# A nanobody on the helices of a RidA protein

Let's begin with an arginine. It sits on a helix of our target, a bacterial RidA family protein, offering a long stem to pack against and a charged tip for hydrogen bonds. Every structure and outcome here is computed, and none is a laboratory measurement.

The target: MADKTSINPFNWHFADDQGVLVTAPSSWLFVSGQTAMSDDGEPQHPGDLRAQVELTLANVHRVLEAAGMTLSDVVQLNTHVTDVAAFQAGAGEVLDRAFAAASVSPPGVLSQVSALGHPDLLVEIDAIAVR

The starting nanobody: QVQLVQSGGGLVQAGGSLRLSCAASVRTFSDYAMGWYRQAPGKQRELVADIWPLGLKLYADSGKGRFTISRDNAKNTVYLQMNRLKPEDTAVYYCHAYLYGDSIEEAWGQGTQVTVSS

Structure prediction before any mutation:
């Protein structure tokens, strides 16, 4: 099991750690950008950012579980949305609660993009996890 | 304001089981994320389990594999099934309701004592 240490030499008053130092990892998992797609690759919940965040996180969680990992193993999380204001108005709380339940605060970015891989997709999340 | 009424706590021997219930007084229960928290004496309240509107379930490590959260949207009720209870599970358990979106609503149940004897 890797040793993971939260690194916060300063605090911007966000939920994220400023950094996470990983020592002696055994395994690395690079989670490809997940979106609100069904198993058949069909976009779900058009126009519903909160539902898309929930499904996207469920897809990240499934990839983690397939590798024998959990949300608590995530050391970086990057979130890409088509509307940052809409995400920060409430849909982002889905992620905050999930990682609070896992007792981790992974560093990462939140960015607004002009488009994702399909016009109905509103959010995409990638992650790095370690053990 | 959402009102949450809990039931199902009590005293149980180690290795036993309890099921906690929490009924909500809202029209739009299916839109709420529902959860269970617990607080042992001298400790901060901590998340035990969440269940979200689309069915995603999240568990804290302390109860993972032993606790199961579920919801019945027709009855506006969330449940926590606790199996293989240990003395360290002794705490007051709180039901929690949270509505994400433009208007954030949050409510807590009254708390129910769970005591696990060795």
């Amino acid at each position: 099991m890797a040793d993971k240490t939260s690194i916060n030499p300063f605090n911007w008053h966000f939920a994220d750690d400023q950094g996470v130092l990983v020592t002696a990892p055994s395994s690395w998992l690079f989670v490809s950008g997940q979106t609100a797609m069904s198993d058949d690759g069909e976009p779900q919940h058009p126009g519903d950012l909160r539902a898309q965040v929930e499904l996207t996180l469920a897809n990240v969680h499934r990839v983690l579980e397939a590798a024998g990992m959990t949300l608590s193993d995530v050391v970086q999380l990057n979130t890409h949305v088509t509307d940052v204001a809409a995400f920060q108005a409430g849909a982002g709380e889905v992620l905050d609660r999930a990682f609070a339940a896992a007792s981790v605060s992974p560093p990462g970015v939140l960015s607004q993009v002009s488009a994702l891989g399909h016009p109905d997709l509103l959010v995409e999340i990638d992650a790095i996890a370690v053990r | 304001q959402v009102q949450l009424v809990q039931s199902g706590g009590g005293l149980v021997q180690a290795g036993g089981s309890l099921r906690l219930s929490c009924a909500a007084s809202v029209r739009t229960f299916s839109d709420y994320a529902m959860g269970w928290y617990r607080q042992a004496p001298g400790k901060q309240r901590e998340l035990v389990a969440d269940i979200w509107p689309l069915g995603l379930k999240l568990y804290a490590d302390s109860g993972k594999g032993r606790f199961t959260i579920s919801r019945d949207n027709a009855k506006n009720t969330v449940y926590l099934q606790m199996n293989r209870l240990k003395p360290e599970d002794t705490a007051v358990y709180y039901c929690h309701a949270y509505l994400y979106g433009d208007s954030i609503e949050e409510a807590w149940g009254q708390g129910t004592q769970v005591t696990v004897s060795s």

Numbering runs sequentially along each chain. Our arginine is the target's Arg97, which forms a salt bridge with the binder's Asp50. Nearby, the binder's CDR2 wraps around the target's Glu54. Each mutant is built on the reference, meaning the best design so far, and compared with it.

## CDR3 beside the arginine

We start with Y100L. The binder's Tyr100 packs against the target's Arg50, Glu93, Val94 and Arg97, and hydrogen-bonds to Arg97. Checked in silico, it looks like a wash, so we keep the reference. Leucine only grazes the target, while the binder's Leu56 picks up the target's His61. Perhaps the tyrosine contributes less than its contacts suggest.

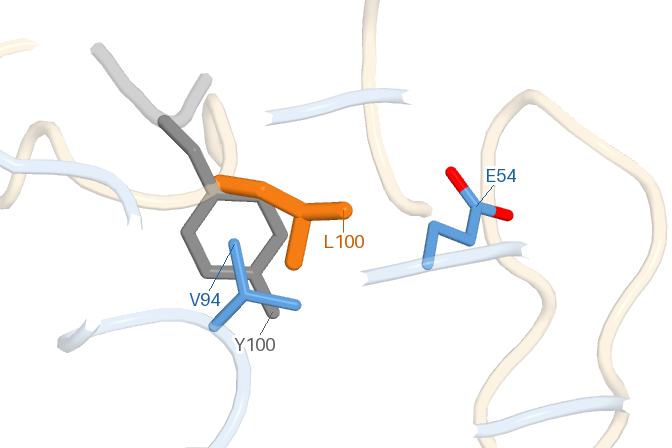
Y100L near target Glu54 and Val94, with the old side chain gray, the new one orange and target residues blue. Here and below, any dashes link polar atoms that lie close in one sampled model; some don't hold up in repeat predictions, and the text doesn't count them.

## CDR2 around the glutamate

Now L54S. The binder's Leu54 rests on the target's His45, Ala51 and Glu54, and its backbone hydrogen-bonds to that glutamate. The mutant is predicted to stick less well than the reference. No reliable pose emerges; serine is probably too small and polar to cover this patch.

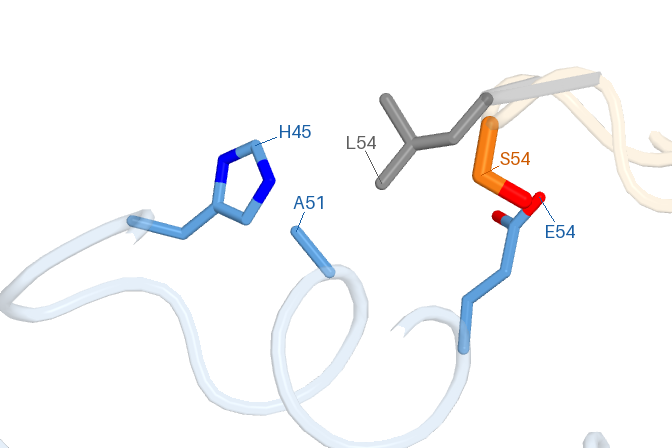
L54S overlaid on the reference pose, with target His45, Ala51 and Glu54.

Two residues along, L56I changes a leucine lying on the target's Leu57 and Ala58. Under this mutation, the interaction is expected to be disfavoured, and the binder's placement becomes uncertain. Isoleucine is just as greasy but branches closer to the backbone, which may crowd the loop.

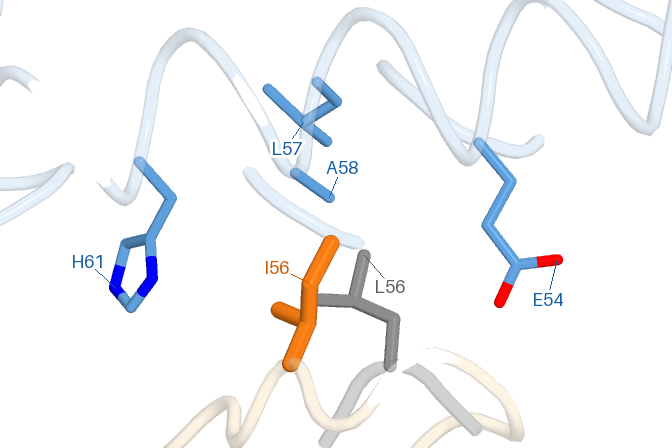
L56I with target Glu54, Leu57, Ala58 and His61.

W52N replaces a tryptophan that spans both helices, touching the target's Glu54, Leu57, Val94 and Ala98. Computationally, this is a downgrade, with no dependable pose. A short amide presumably cannot fill the nonpolar space that the ring occupies.

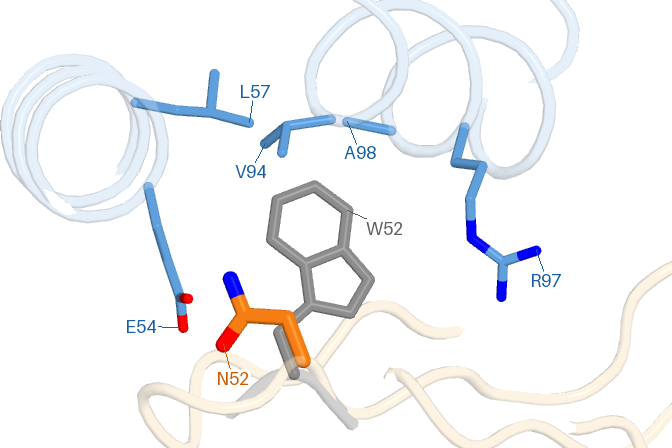
W52N overlaid on the reference pose, with target Glu54, Leu57, Val94, Arg97 and Ala98.

Next is G55P, at a glycine whose backbone hydrogen-bonds to the target's Glu54. We predict a weaker hold than the reference has, and the pose is unresolved. Proline has no amide hydrogen to donate and restricts the backbone; either could spoil this turn.

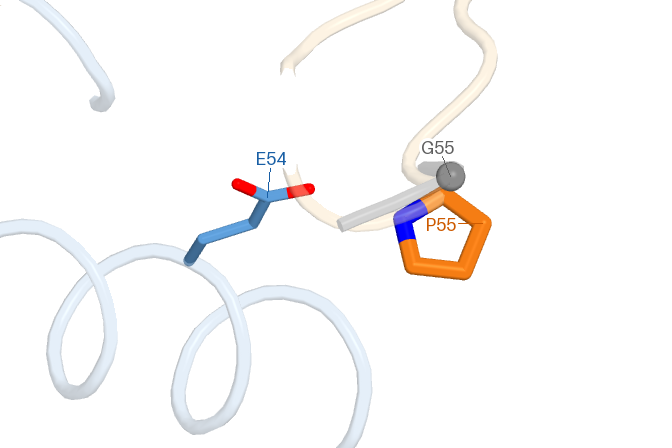
G55P overlaid on the reference pose, with target Glu54.

L54Y returns to the leucine covering the target's His45, Ala51 and Glu54. The modelled interaction is disfavoured, again without a trustworthy pose. Taken with the serine result, this suggests a patch suited to a medium-sized, nonpolar side chain.

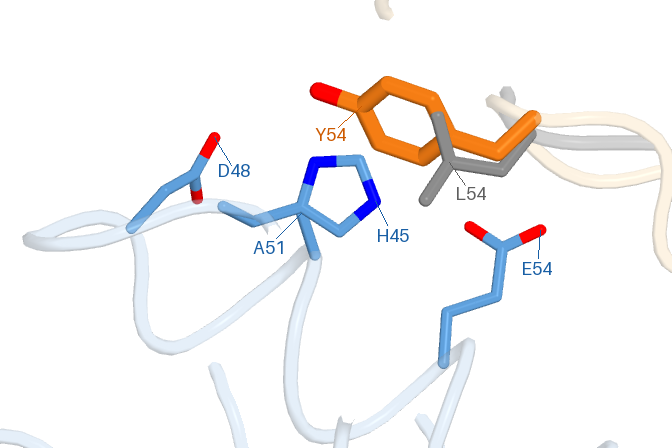
L54Y overlaid on the reference pose, with target His45, Asp48, Ala51 and Glu54.

## CDR1 and CDR3 near the arginine's helix

Consider D31L+Y98H+G101Y. The binder's Tyr98 packs on the target's Arg97, while Asp31 just brushes the target's Arg50, and Gly101 its Ala89 and Gly90. In silico, the combination is a step down. With no settled pose and simultaneous mutations, we cannot assign the blame.

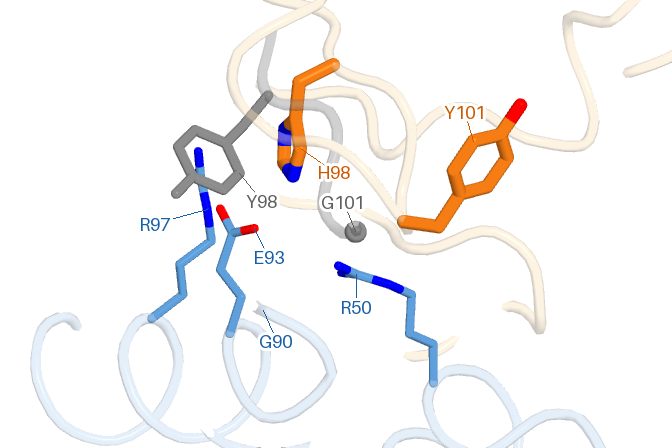
Y98H and G101Y with target Arg50, Gly90, Glu93 and Arg97.

A33Y enlarges a CDR1 alanine that hardly reaches the target's Arg97. This mutant is predicted to stick far better, and it becomes the reference. The new ring packs on the target's Val94 and Arg97, although the binder's His96 loses its hydrogen bond to that arginine. Filling empty space beside the helix apparently outweighs the loss.

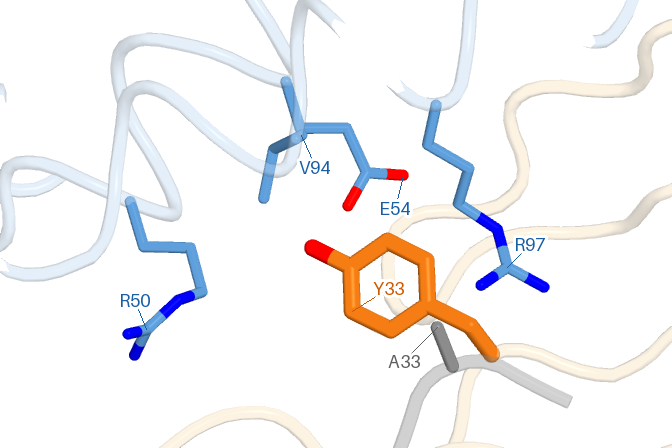
A33Y with target Arg50, Glu54, Val94 and Arg97.

## Loop residues facing both helices

P53V alters a CDR2 proline in faint contact with the target's Glu54. Binding is expected to suffer. Valine adds a backbone hydrogen bond to Glu54, but the binder's Tyr33 and Tyr100 both lose their grip on Arg97. The proline may hold the loop in a shape that positions the rest of the binder.

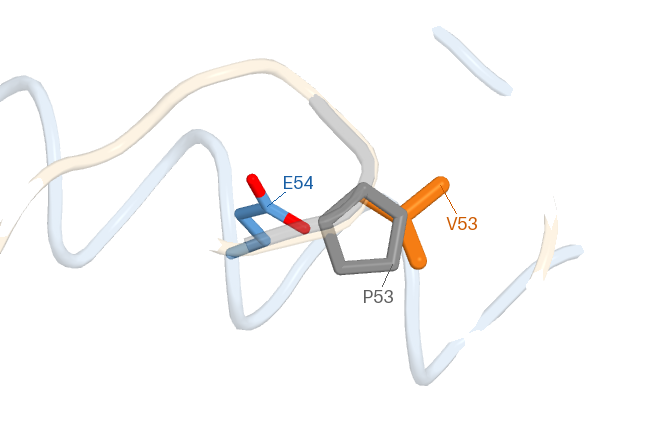
P53V with target Glu54.

Here is Y98H alone; in this reference, the binder's Tyr98 only skims the target's Arg97. The calculation calls it a downgrade. Histidine skims the arginine too, while over in CDR2, Leu56 loses its packing and backbone hydrogen bond with the target's Glu54. The local contacts do not explain that distant change.

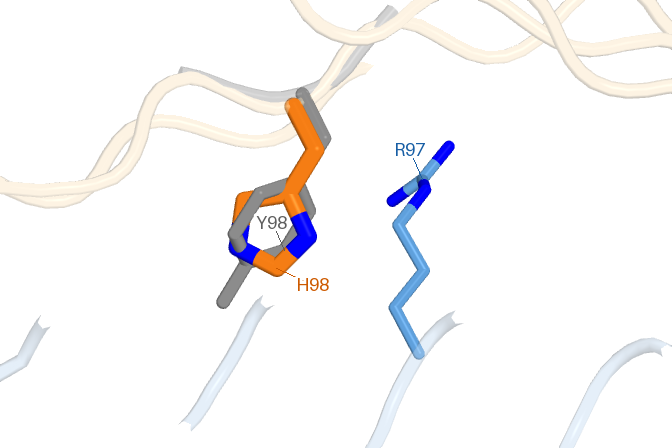
Y98H with target Arg97.

L58V shortens a binder leucine resting on the target's Ala98 and Ala101. The mutant is predicted to hold far less well, and it has no convincing pose. Alanines protrude very little, so the binder probably needs leucine's length to reach them.

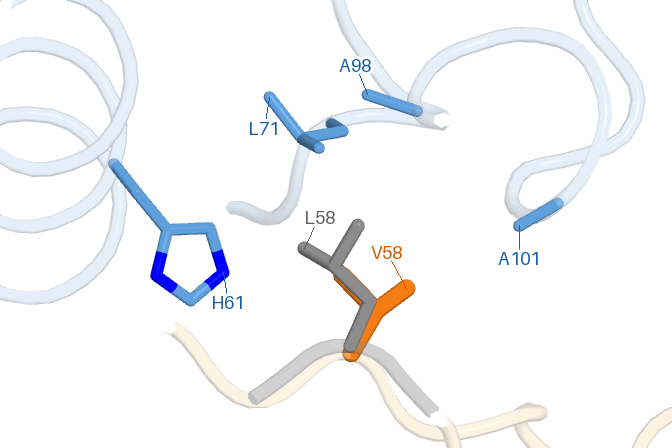
L58V with target His61, Leu71, Ala98 and Ala101.

Now take W52Y+L56F+Y98Q. The binder's Trp52 spans the helices, Leu56 covers the target's Glu54, Leu57, Ala58 and His61, and Tyr98 still skims Arg97. Under these mutations, the computed interaction is favoured, and we carry them all forward.

Tyr52 gives up the target's Leu57 but hydrogen-bonds to the backbone of Ala98. Phe56 keeps the leucine's partners, and Gln98 hydrogen-bonds to Arg97. Elsewhere, the binder's Tyr33 trades Val94 for packing and a hydrogen bond with Glu93, and Leu58 gains His61, while Leu47 leaves Ala101 and Tyr100 loses its bond to Arg97. Better polar pairing may explain the gain, but no single mutation can take the credit.

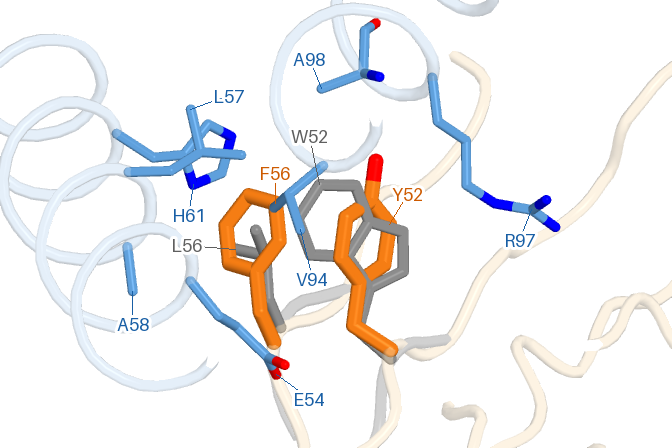
W52Y and L56F with target Glu54, Leu57, Ala58, His61, Val94, Arg97 and Ala98.

L54M+G55I+F56V rewrites the binder stretch whose backbone hydrogen-bonds to the target's Glu54 and whose side chains cover Ala51, Leu57, Ala58 and His61. In silico, it looks like a large downgrade, with no credible pose. Branched residues may distort the turn, though we cannot separate the effects.

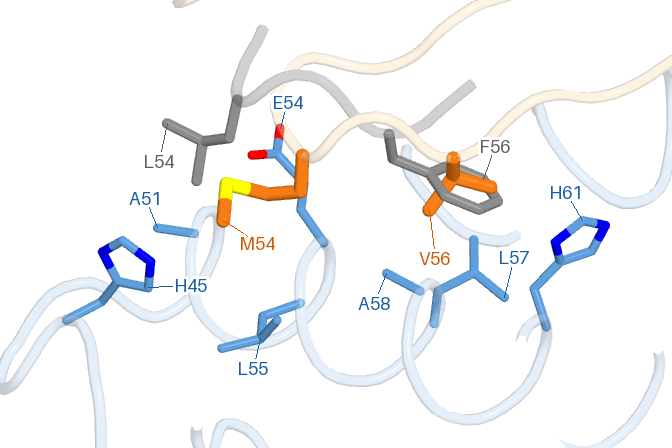
L54M and F56V with target His45, Ala51, Glu54, Leu57, Ala58 and His61.

## The rim and the aromatic contacts

Y100A trims a tyrosine that now packs on the target's Arg50, Gly90 and Glu93 and hydrogen-bonds to the backbone of Gly90 and Ala91. The mutant is predicted to stick better, and it takes over as the reference. Alanine makes only glancing contact with Arg50 and Glu93, so its contacts do not explain the gain. Still, this agrees with the leucine result: the ring seems dispensable.

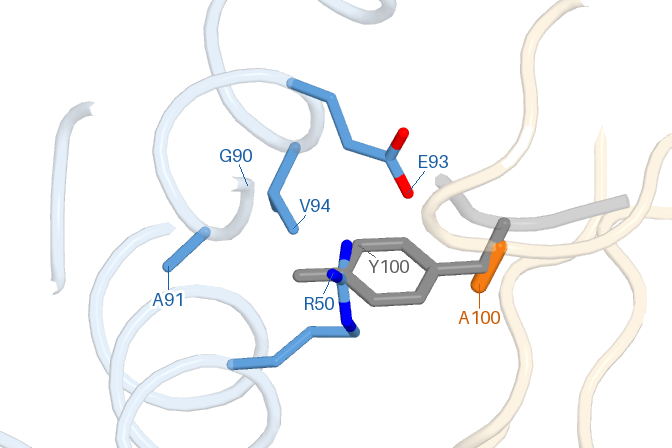
Y100A with target Arg50, Gly90, Ala91, Glu93 and Val94.

Consider Y33F+F56T+H96A. The binder's Tyr33 hydrogen-bonds to the target's Glu93 and packs on it and Arg97. Phe56 covers Glu54, Leu57, Ala58 and His61, and His96 lightly touches Arg97. The interaction is expected to be strongly disfavoured.

Phe33 still packs, adding Val94, but cannot bond to Glu93. Thr56 gains a hydrogen bond to Glu54 yet abandons Leu57 and His61, and Ala96 has no lasting contact. The missing hydroxyl and the reduced nonpolar cover are both plausible causes.

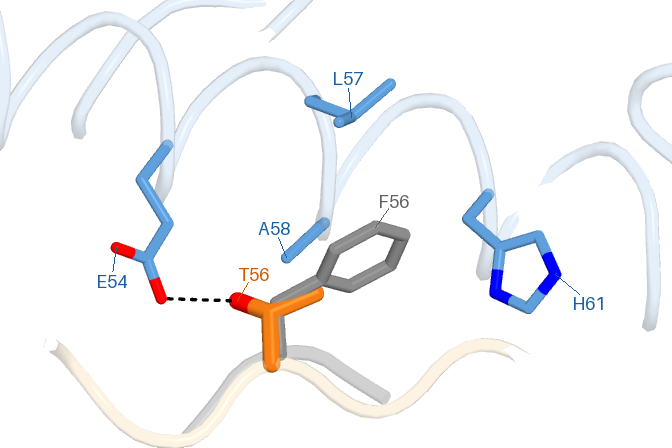
F56T with target Glu54, Leu57, Ala58 and His61.

## The whole interface

The best design carries A33Y+W52Y+L56F+Y98Q+Y100A. It is predicted to bind far better than the start, with a confidently modelled interface.

Its sequence: QVQLVQSGGGLVQAGGSLRLSCAASVRTFSDYYMGWYRQAPGKQRELVADIYPLGFKLYADSGKGRFTISRDNAKNTVYLQMNRLKPEDTAVYYCHAQLAGDSIEEAWGQGTQVTVSS

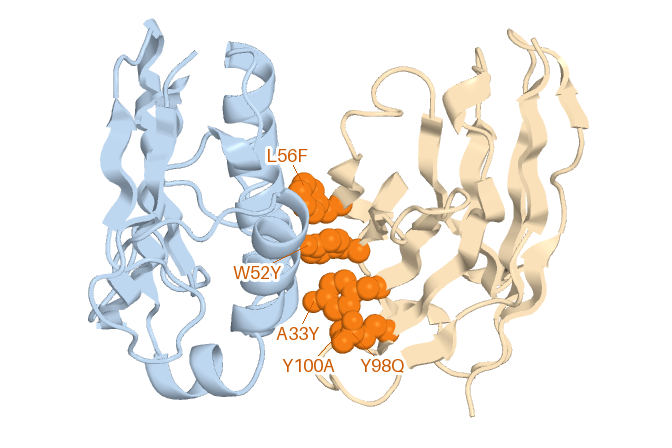
The final complex, with the target pale blue, the binder pale orange and side chains that differ from the start as orange spheres.

So what does this target want? Around its Arg97, the predictions favour a tyrosine at binder position 33, packing on the arginine and bonding to Glu93. The binder's Asp50 and Gln98 meet the charged tip, although neither is tested alone. Position 100 does well with a small side chain.

Across the helices, they favour an aromatic residue at binder position 52 and leucine's reach at 58. Around the target's Glu54, they favour keeping the binder's Pro53, Leu54 and Gly55, followed by leucine or phenylalanine at 56, so that the backbone bonds to the glutamate while the side chains cover its neighbours.

The predictions argue against shrinking 52 or 58 to asparagine or valine respectively, and against serine or tyrosine at 54, proline at 55 and histidine at 98. Beta-branched residues at 56 also look unpromising, though only isoleucine is tested alone. Above all, they warn against trading established packing for an extra hydrogen bond.